Client: What surface of the target does this nanobody cover?

Consultant: It covers several strands and their neighboring loops, a patch rich in charged side chains, on an (S)-ureidoglycine aminohydrolase cupin domain-containing protein from Pseudomonadota.

Client: Here is the target: MSLLVTIDTNPSSEPKHSKCPPERLLEGDPSFKTWAQDASRGDTIKTGVWEATPGVNRSIKGETLEFCHIISGVIELTEEGQEPRIFRAGDSFVMKPGYVGTWKTIETVRKIYVVVS

And here is the starting binder: EVQLVESGGGLVQPGGSLRLSCAASGFTVRAATMGWFRQAPGQEREFVALIASGGGYTDYSDSAKGRFTISRDNAKNTVYLQMNSLKPEDTGVYFCAADRWYGDFAGREGYDYWGQGTQVTVSS

This is the structural model for those sequences.
Amino acid sequence: MSLLVTIDTNPSSEPKHSKCPPERLLEGDPSFKTWAQDASRGDTIKTGVWEATPGVNRSIKGETLEFCHIISGVIELTEEGQEPRIFRAGDSFVMKPGYVGTWKTIETVRKIYVVVS
Amino acid sequence: EVQLVESGGGLVQPGGSLRLSCAASGFTVRAATMGWFRQAPGQEREFVALIASGGGYTDYSDSAKGRFTISRDNAKNTVYLQMNSLKPEDTGVYFCAADRWYGDFAGREGYDYWGQGTQVTVSS
């Protein structure tokens, strides 16, 4: 098995479809798509592509770190106790362990993620 | 190979308690969203509880809130469902489920791996 794994940011394969759990849902009825593309270190490091339609949900990281690179769309992230911030195509950010905030998808967003648990 | 093995089911009187266990292999429960579902005869599986990857939050069905607690032991790679104040309507087969990839879901379609189930019967 190759140790160099390509991340396909425009995948044609069938994604895993999902909806926001009711406890995390704040506004709208967003739909999520996930294309898992790599898992390492016993699944503690996962990389893939994710997409969300407009809506607002909570992001609660617990012990997880998540890196995101926005491929397309527009989101507004509001960390608890902080001012909101807009992210667009080309932007990247990290949500560190302990992060609690609001993820607002303004325009359908696609991102690359790396999650470390 | 991913495996989920439930245990701890049994017969209990109304008002009683049971603790279900789900031993996982082939992946790390810390890095997964783990859920419990139940199925009464002739019914579809229904969501009971989840614990998100990284432990960021838990969620419960309306019927489980206040009575059931989902937890995990990362060292044992095991997930638990503590069920208190059991009622006859809690009777059914309880399934452990896992989403080891990305996301956390209340609906069964988000979980790719399932255990065999353990029977819980609540009757006088």
């Amino acid at each position: 098995m190759s140790l160099l794994v390509t991340i396909d940011t425009n995948p044609s394969s069938e994604p895993k479809h999902s909806k926001c759990p009711p406890e995390r849902l704040l506004e709208g009825d967003p739909s999520f798509k996930t294309w898992a593309q790599d898992a390492s270190r016993g699944d503690t490091i996962k990389t893939g592509v994710w997409e969300a339609t407009p809506g607002v949900n909570r992001s609660i990281k617990g012990e997880t770190l998540e890196f995101c690179h926005i491929i397309s769309g527009v989101i507004e992230l509001t960390e608890e106790g902080q001012e909101p911030r807009i992210f667009r195509a080309g932007d990247s950010f990290v949500m560190k362990p302990g992060y609690v905030g609001t993820w607002k998808t303004i325009e359908t967003v696609r991102k690359i993620y790396v999650v470390v648990s | 190979e991913v495996q989920l093995v439930e245990s701890g089911g049994g017969l209990v009187q109304p008002g009683g308690s049971l603790r279900l266990s789900c031993a996982a292999s082939g992946f790390t429960v810390r890095a997964a969203t783990m859920g419990w579902f139940r199925q009464a005869p002739g019914q579809e599986r229904e969501f009971v509880a989840l614990i998100a990857s990284g432990g960021g939050y838990t969620d419960y069905s309306d019927s489980a809130k206040g009575r059931f607690t989902i937890s995990r032991d990362n060292a044992k790679n095991t997930v638990y469902l503590q069920m208190n104040s059991l009622k006859p309507e809690d009777t059914g087969v309880y399934f452990c489920a896992a989403d080891r990839w990305y996301g956390d879901f209340a609906g069964r379609e988000g979980y790719d791996y399932w255990g065999q189930g353990t029977q819980v019967t609540v009757s006088s």

Consultant: All structures and binding changes here are computed predictions, not measurements. Numbering is sequential along each chain, not an antibody scheme. Each mutant is compared with the parent, the best design so far.

Client: Should I expect T28R to leave binding intact, or change it?

Consultant: Expect a change for the better. In the binder's CDR1 loop, threonine hydrogen-bonds to the backbone of target G42. Arginine makes a backbone-to-backbone bond there and lies against target G42 and T44, so its reach may help, though contacts also shift elsewhere. T28R is carried forward.

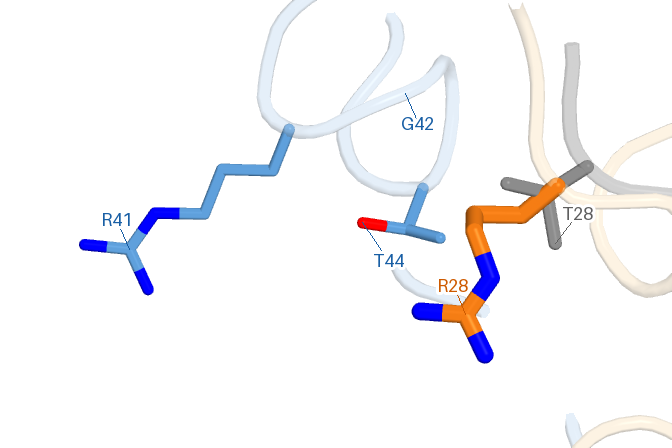
T28R beside target R41, G42 and T44, with the old side chain gray, the new one orange and target residues blue. Dashes in these pictures mark polar contacts in a single prediction; the discussion ignores those that don't recur across predictions.

Client: After R100H, does the binder attach better than before?

Consultant: No, it is predicted to attach less well. In CDR3, histidine keeps the backbone bond to target K46 but trades arginine's salt bridge with target D43 for a hydrogen bond. Mostly neutral histidine probably suits that acid less.

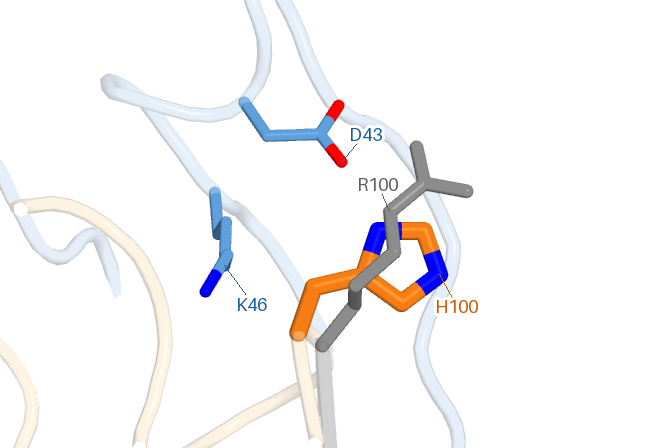
R100H with target D43 and K46.

Client: Could R100S with W101F give a tighter hold?

Consultant: No, a looser predicted hold, in a different pose. Serine loses the salt bridge to target D43. Tryptophan rests on target K16, T34 and A36, whereas phenylalanine only grazes another patch. Either CDR3 edit could be responsible.

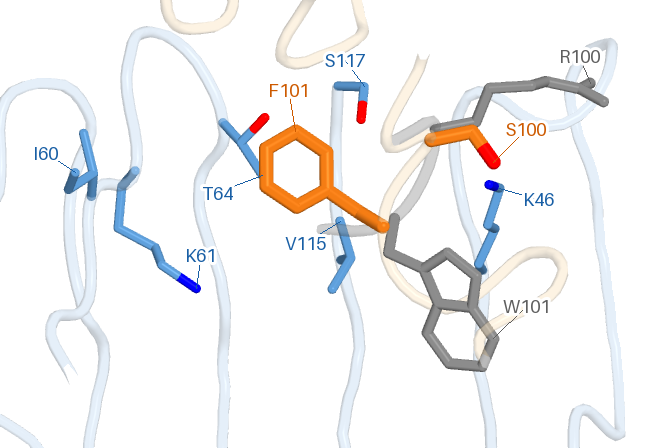
W101F and R100S near target K46, I60, K61 and T64, with the old binder laid onto the new pose.

Client: Is the A31S, R100K mutant predicted to strengthen or weaken binding?

Consultant: Predicted to weaken it. Lysine keeps the salt bridge to target D43, but serine in CDR1 loses alanine's close fit against target D43 and T44. Binder R28 also lets go of target G42. Conserving the charge is not enough in this pair.

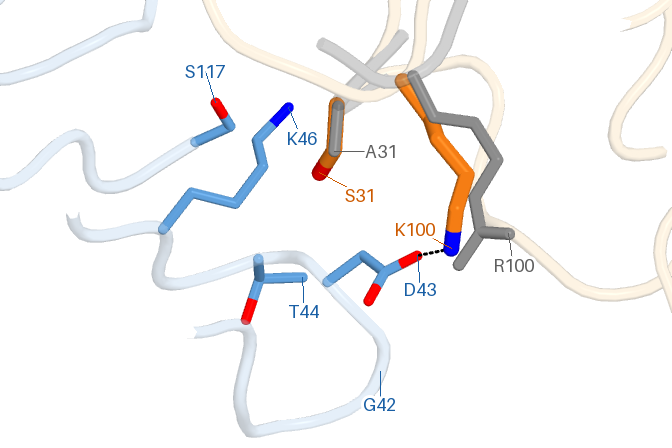
A31S and R100K with target G42, D43, T44 and K46.

Client: Should I expect A32N with D104E to change binding?

Consultant: Yes, for the better, by prediction. Binder A32 has no steady contact, while asparagine hydrogen-bonds to target D43 and K46. In CDR3, glutamate keeps the salt bridge to target K61, exchanges a bond to target R24 for one to S59, and avoids aspartate's closeness to negative target E66. Either could help, and both stay.

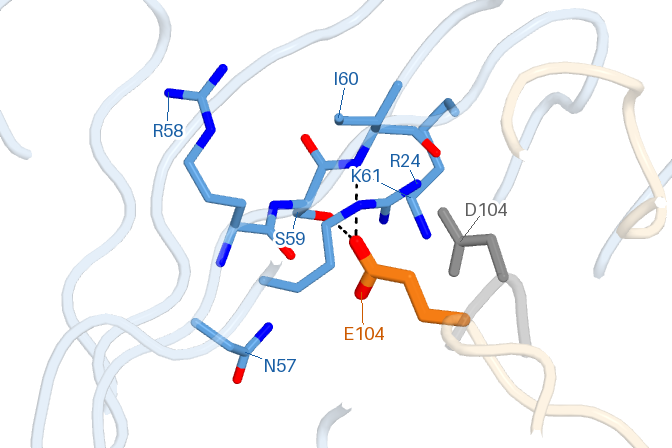
D104E with target R24, S59, I60 and K61.

Client: With W101Y, A106G and G107E, does the binder attach better?

Consultant: Yes, it is modelled to attach better. Within CDR3, tyrosine still touches target K16 and A36 but gives up T34 and W35. Position 106 has no steady contact either way, while glutamate reaches target S18, which glycine does not. All three enter the parent, with no way to divide the credit.

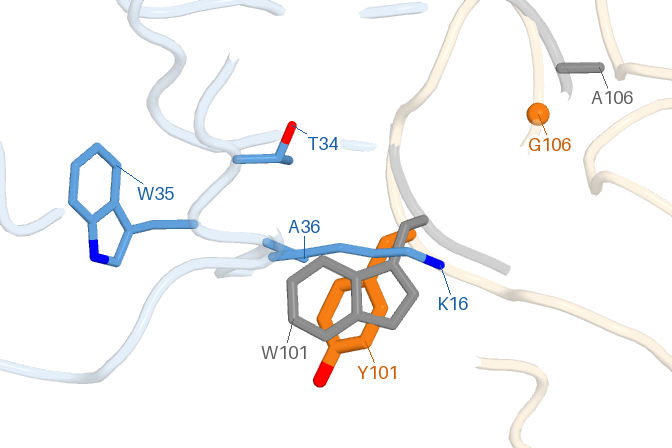
W101Y and A106G with target K16, T34, W35 and A36.

Client: Could R28S with G54D tighten the hold?

Consultant: No, the predicted hold is far looser. Serine keeps the backbone bond to target G42 but loses T44, and binder F27 leaves target D43. Position 54, in CDR2, only brushes the target before and after, so the contacts hardly explain so large a drop.

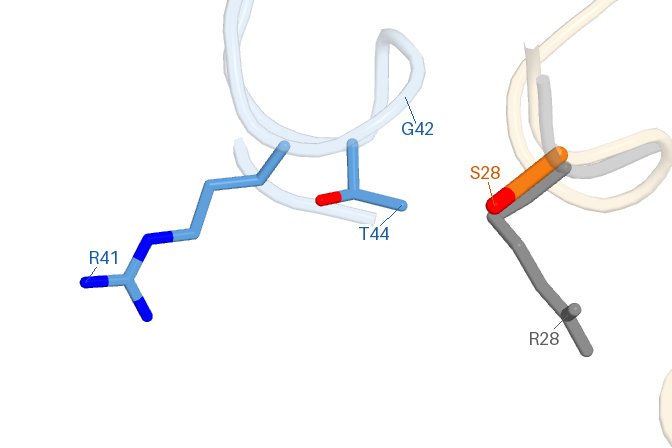
R28S with target R41, G42 and T44.

Client: Does R30T with F105N strengthen or weaken predicted binding?

Consultant: It is predicted to weaken it greatly. In the parent, R30 bonds to the backbone of target S117, and F105 nestles among target C20, P21, R24 and F32. Losing that aromatic ring could be costly, but the mutant cannot be placed reliably, so its contacts are unknown.

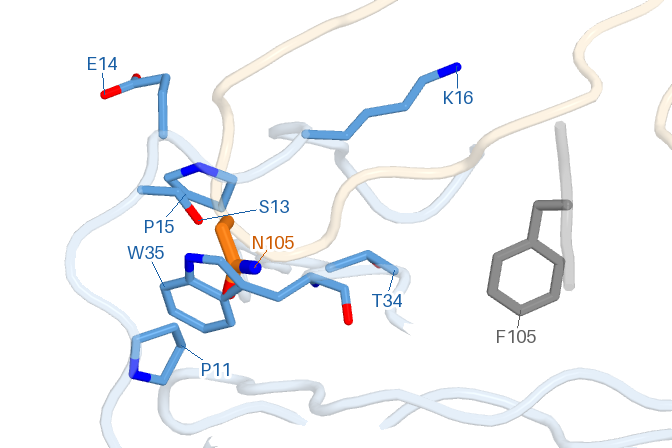
F105N laid onto the parent's pose, with target P15, K16, T34 and W35.

Client: Should I expect N32H with Y57N to leave binding intact?

Consultant: No, expect it to be much worse. Histidine keeps asparagine's bonds to target D43 and K46, yet binder R100 loses its salt bridge to that same aspartate, perhaps through crowding. In CDR2, position 57 swaps contact with target P21 for a hydrogen bond to R24, which may also matter.

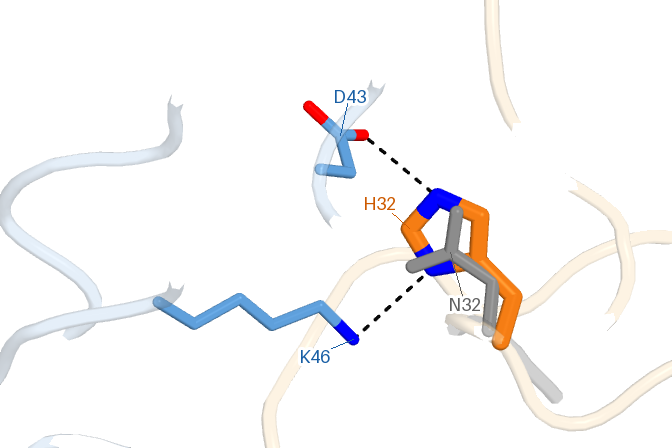
N32H with target D43 and K46.

Client: After R100E and E104L, does it attach better?

Consultant: No, predicted attachment is far poorer. The salt bridges to target D43 and K61 both vanish: glutamate has the same charge as the first, and leucine has none to offer the second. New bonds elsewhere do not compensate.

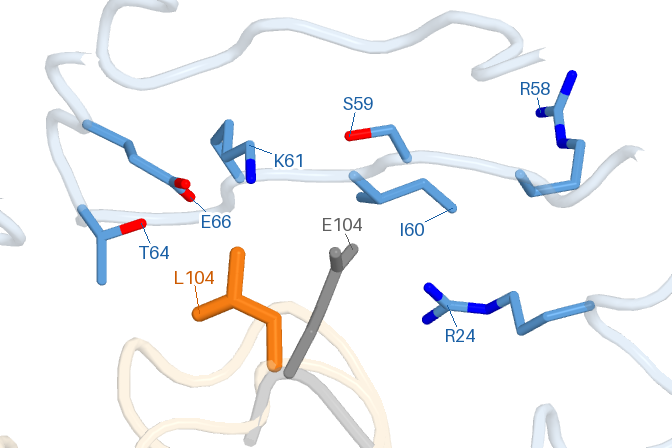
E104L with target S59, I60, K61 and E66.

Client: Could R30S with E107G give a firmer grip?

Consultant: No, the computed grip is looser. Serine loses arginine's bond to the backbone of target S117, and glycine gives up glutamate's contact with target S18. Both replacements seem too short to reach.

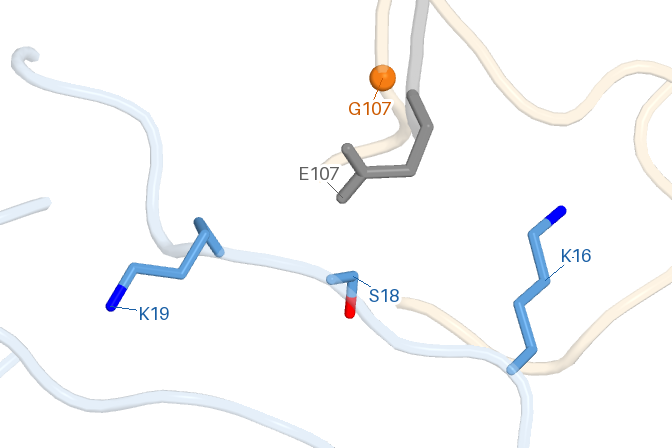
E107G with target K16, S18 and K19.

Client: Is the R28T, N32A, E107G mutant predicted to bind more strongly or more weakly?

Consultant: Predicted to bind far more weakly. Threonine still engages target G42 and T44, but alanine loses the bonds to target D43 and K46, and glycine leaves target S18. The missing hydrogen bonds are a plausible cause, though not an isolated one.

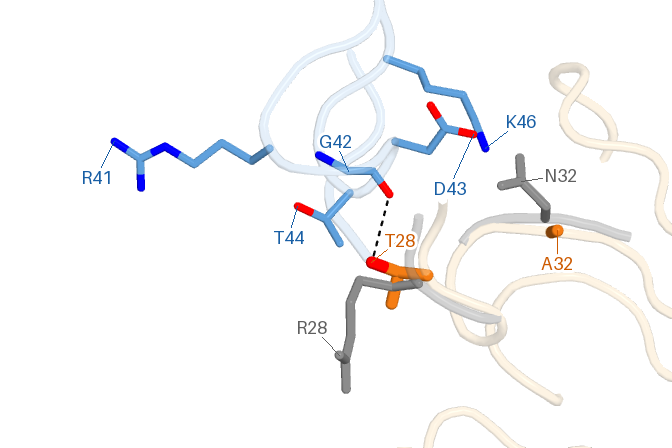
R28T and N32A with target G42, D43, T44 and K46.

Client: Should I expect R28T with Y101W to alter binding?

Consultant: Yes, expect a change for the worse. Threonine adds a bond to the backbone of target G42, and tryptophan regains target T34 and W35, while binder F27 slips off target D43. Added contacts need not mean better predicted binding.

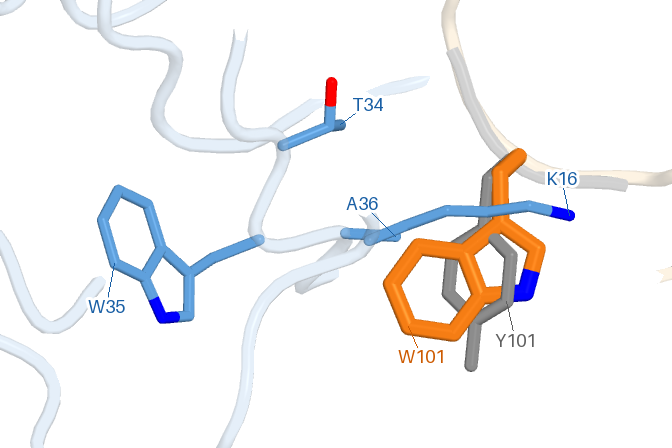
Y101W with target K16, T34, W35 and A36.

Client: Does the binder attach better after E104D with E107G?

Consultant: No, less well in the prediction. Aspartate keeps the salt bridge to target K61 but loses S59 and I60, and sits near target E66, where like charges probably repel. Glycine again loses target S18, so the blame may be shared.

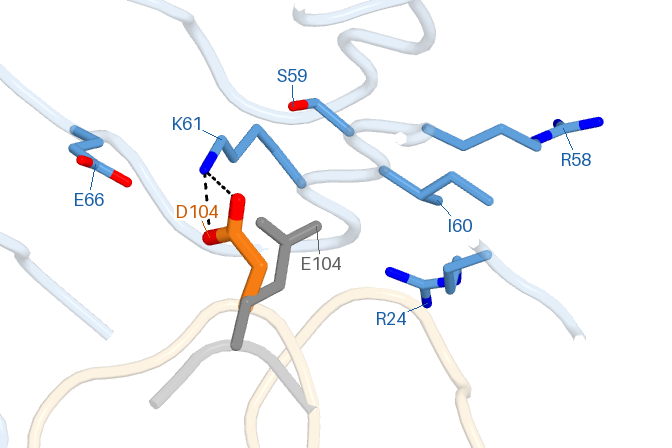
E104D with target S59, I60, K61 and E66.

Client: Could R28N alone give a tighter hold?

Consultant: No, a looser one is predicted. Asparagine retains arginine's contacts with target G42 and T44 and adds bonds to the target backbone at R41 and G42. This single edit shows arginine is preferred, but the contacts do not say why.

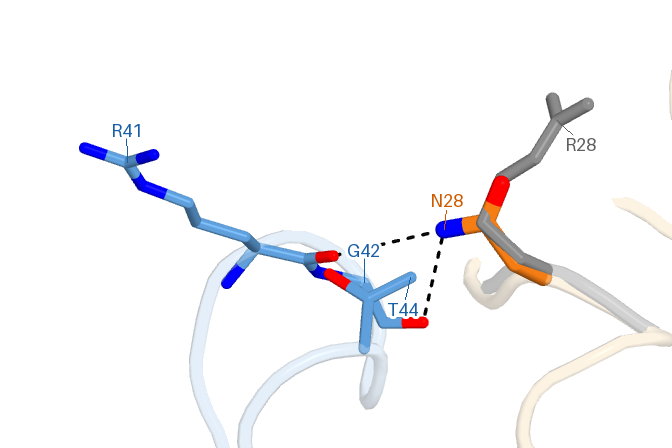
R28N with target R41, G42 and T44.

Client: Is N32A with R100K predicted to strengthen or weaken binding?

Consultant: Predicted to weaken it sharply. Alanine forfeits asparagine's bonds to target D43 and K46. Lysine keeps the salt bridge to target D43 but loses the backbone bond to K46. Together they appear to thin out one polar network.

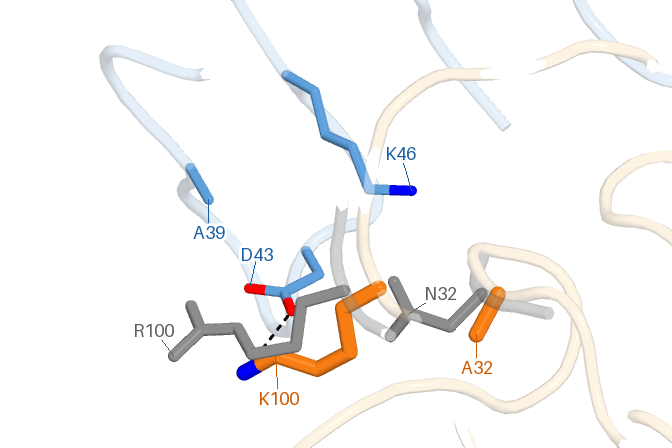
R100K and N32A with target A39, D43 and K46.

Client: Should I expect G55E with G103I to leave binding intact, or change it?

Consultant: Expect it to improve. In CDR2, glycine's backbone bond to target I60 gives way to a glutamate that leans on that residue and forms a salt bridge with target R24. In CDR3, isoleucine meets target K16 and T34 where glycine has no steady partner. Binder Y102 loses target T34, W50 and K111 but bonds to K61. Charge pairing and added nonpolar contact may both help, and both edits are kept.

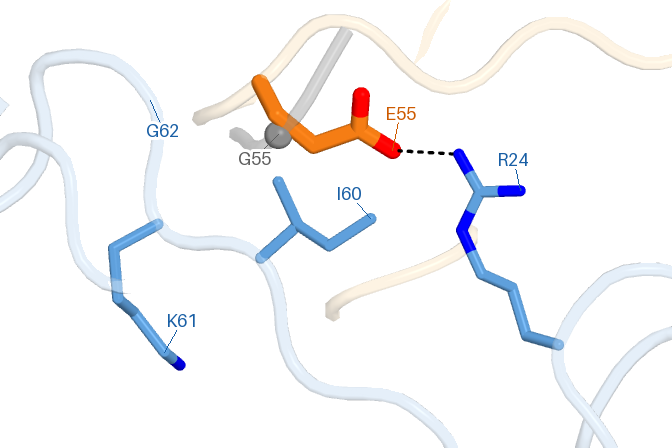
G55E with target R24, I60, K61 and G62.

Client: On this parent, does E104D with E107G make the binder attach better?

Consultant: No, it is again predicted to attach less well. Aspartate holds target K61 but drops the bond to S59 and approaches E66. Glycine loses target S18 and a bond to the backbone of K19. The parent stands.

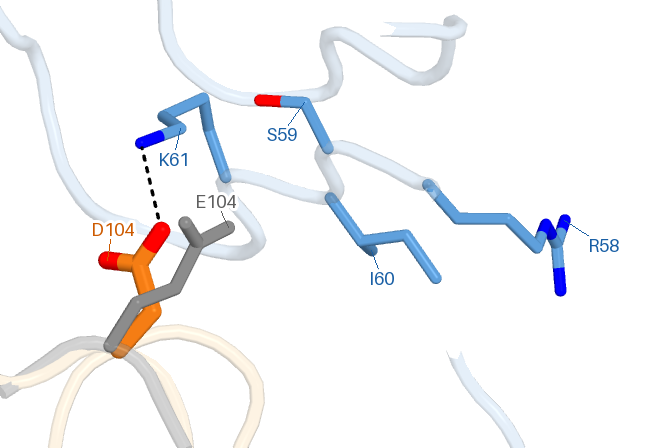
E104D with target R58, S59, I60 and K61.

Client: Which design is best overall?

Consultant: The one carrying T28R, A32N, G55E, W101Y, G103I, D104E, A106G and G107E. It is predicted to bind far better than the start, with a confidently modelled interface: EVQLVESGGGLVQPGGSLRLSCAASGFRVRANTMGWFRQAPGQEREFVALIASGEGYTDYSDSAKGRFTISRDNAKNTVYLQMNSLKPEDTGVYFCAADRYYIEFGEREGYDYWGQGTQVTVSS

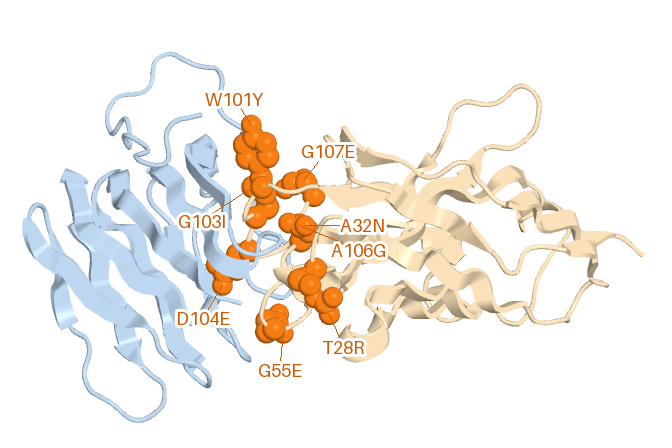
The whole final complex, with the target pale blue, the binder pale orange and side chains that differ from the start as orange spheres.

Client: What does this target want from a binder?

Consultant: The predictions favor a polar network around target D43 and K46, supplied by binder N32 and R100 with a small A31 alongside, and arginine at binder 28 beside target G42 and T44. They favor glutamates at binder 55, 104 and 107, facing target R24, K61 and S18 respectively. Aromatic and nonpolar side chains complete the fit: binder Y101 and I103 against target K16 and T34, binder Y102 against target Y113 and V115, and binder Y57 and F105 around target P21.

They disfavor shortening binder R28 or replacing R100. Judging only from combined edits, they also disfavor replacing binder N32, trimming R30 or F105, returning 107 to glycine, and making 104 either uncharged or a shorter acid that sits near target E66.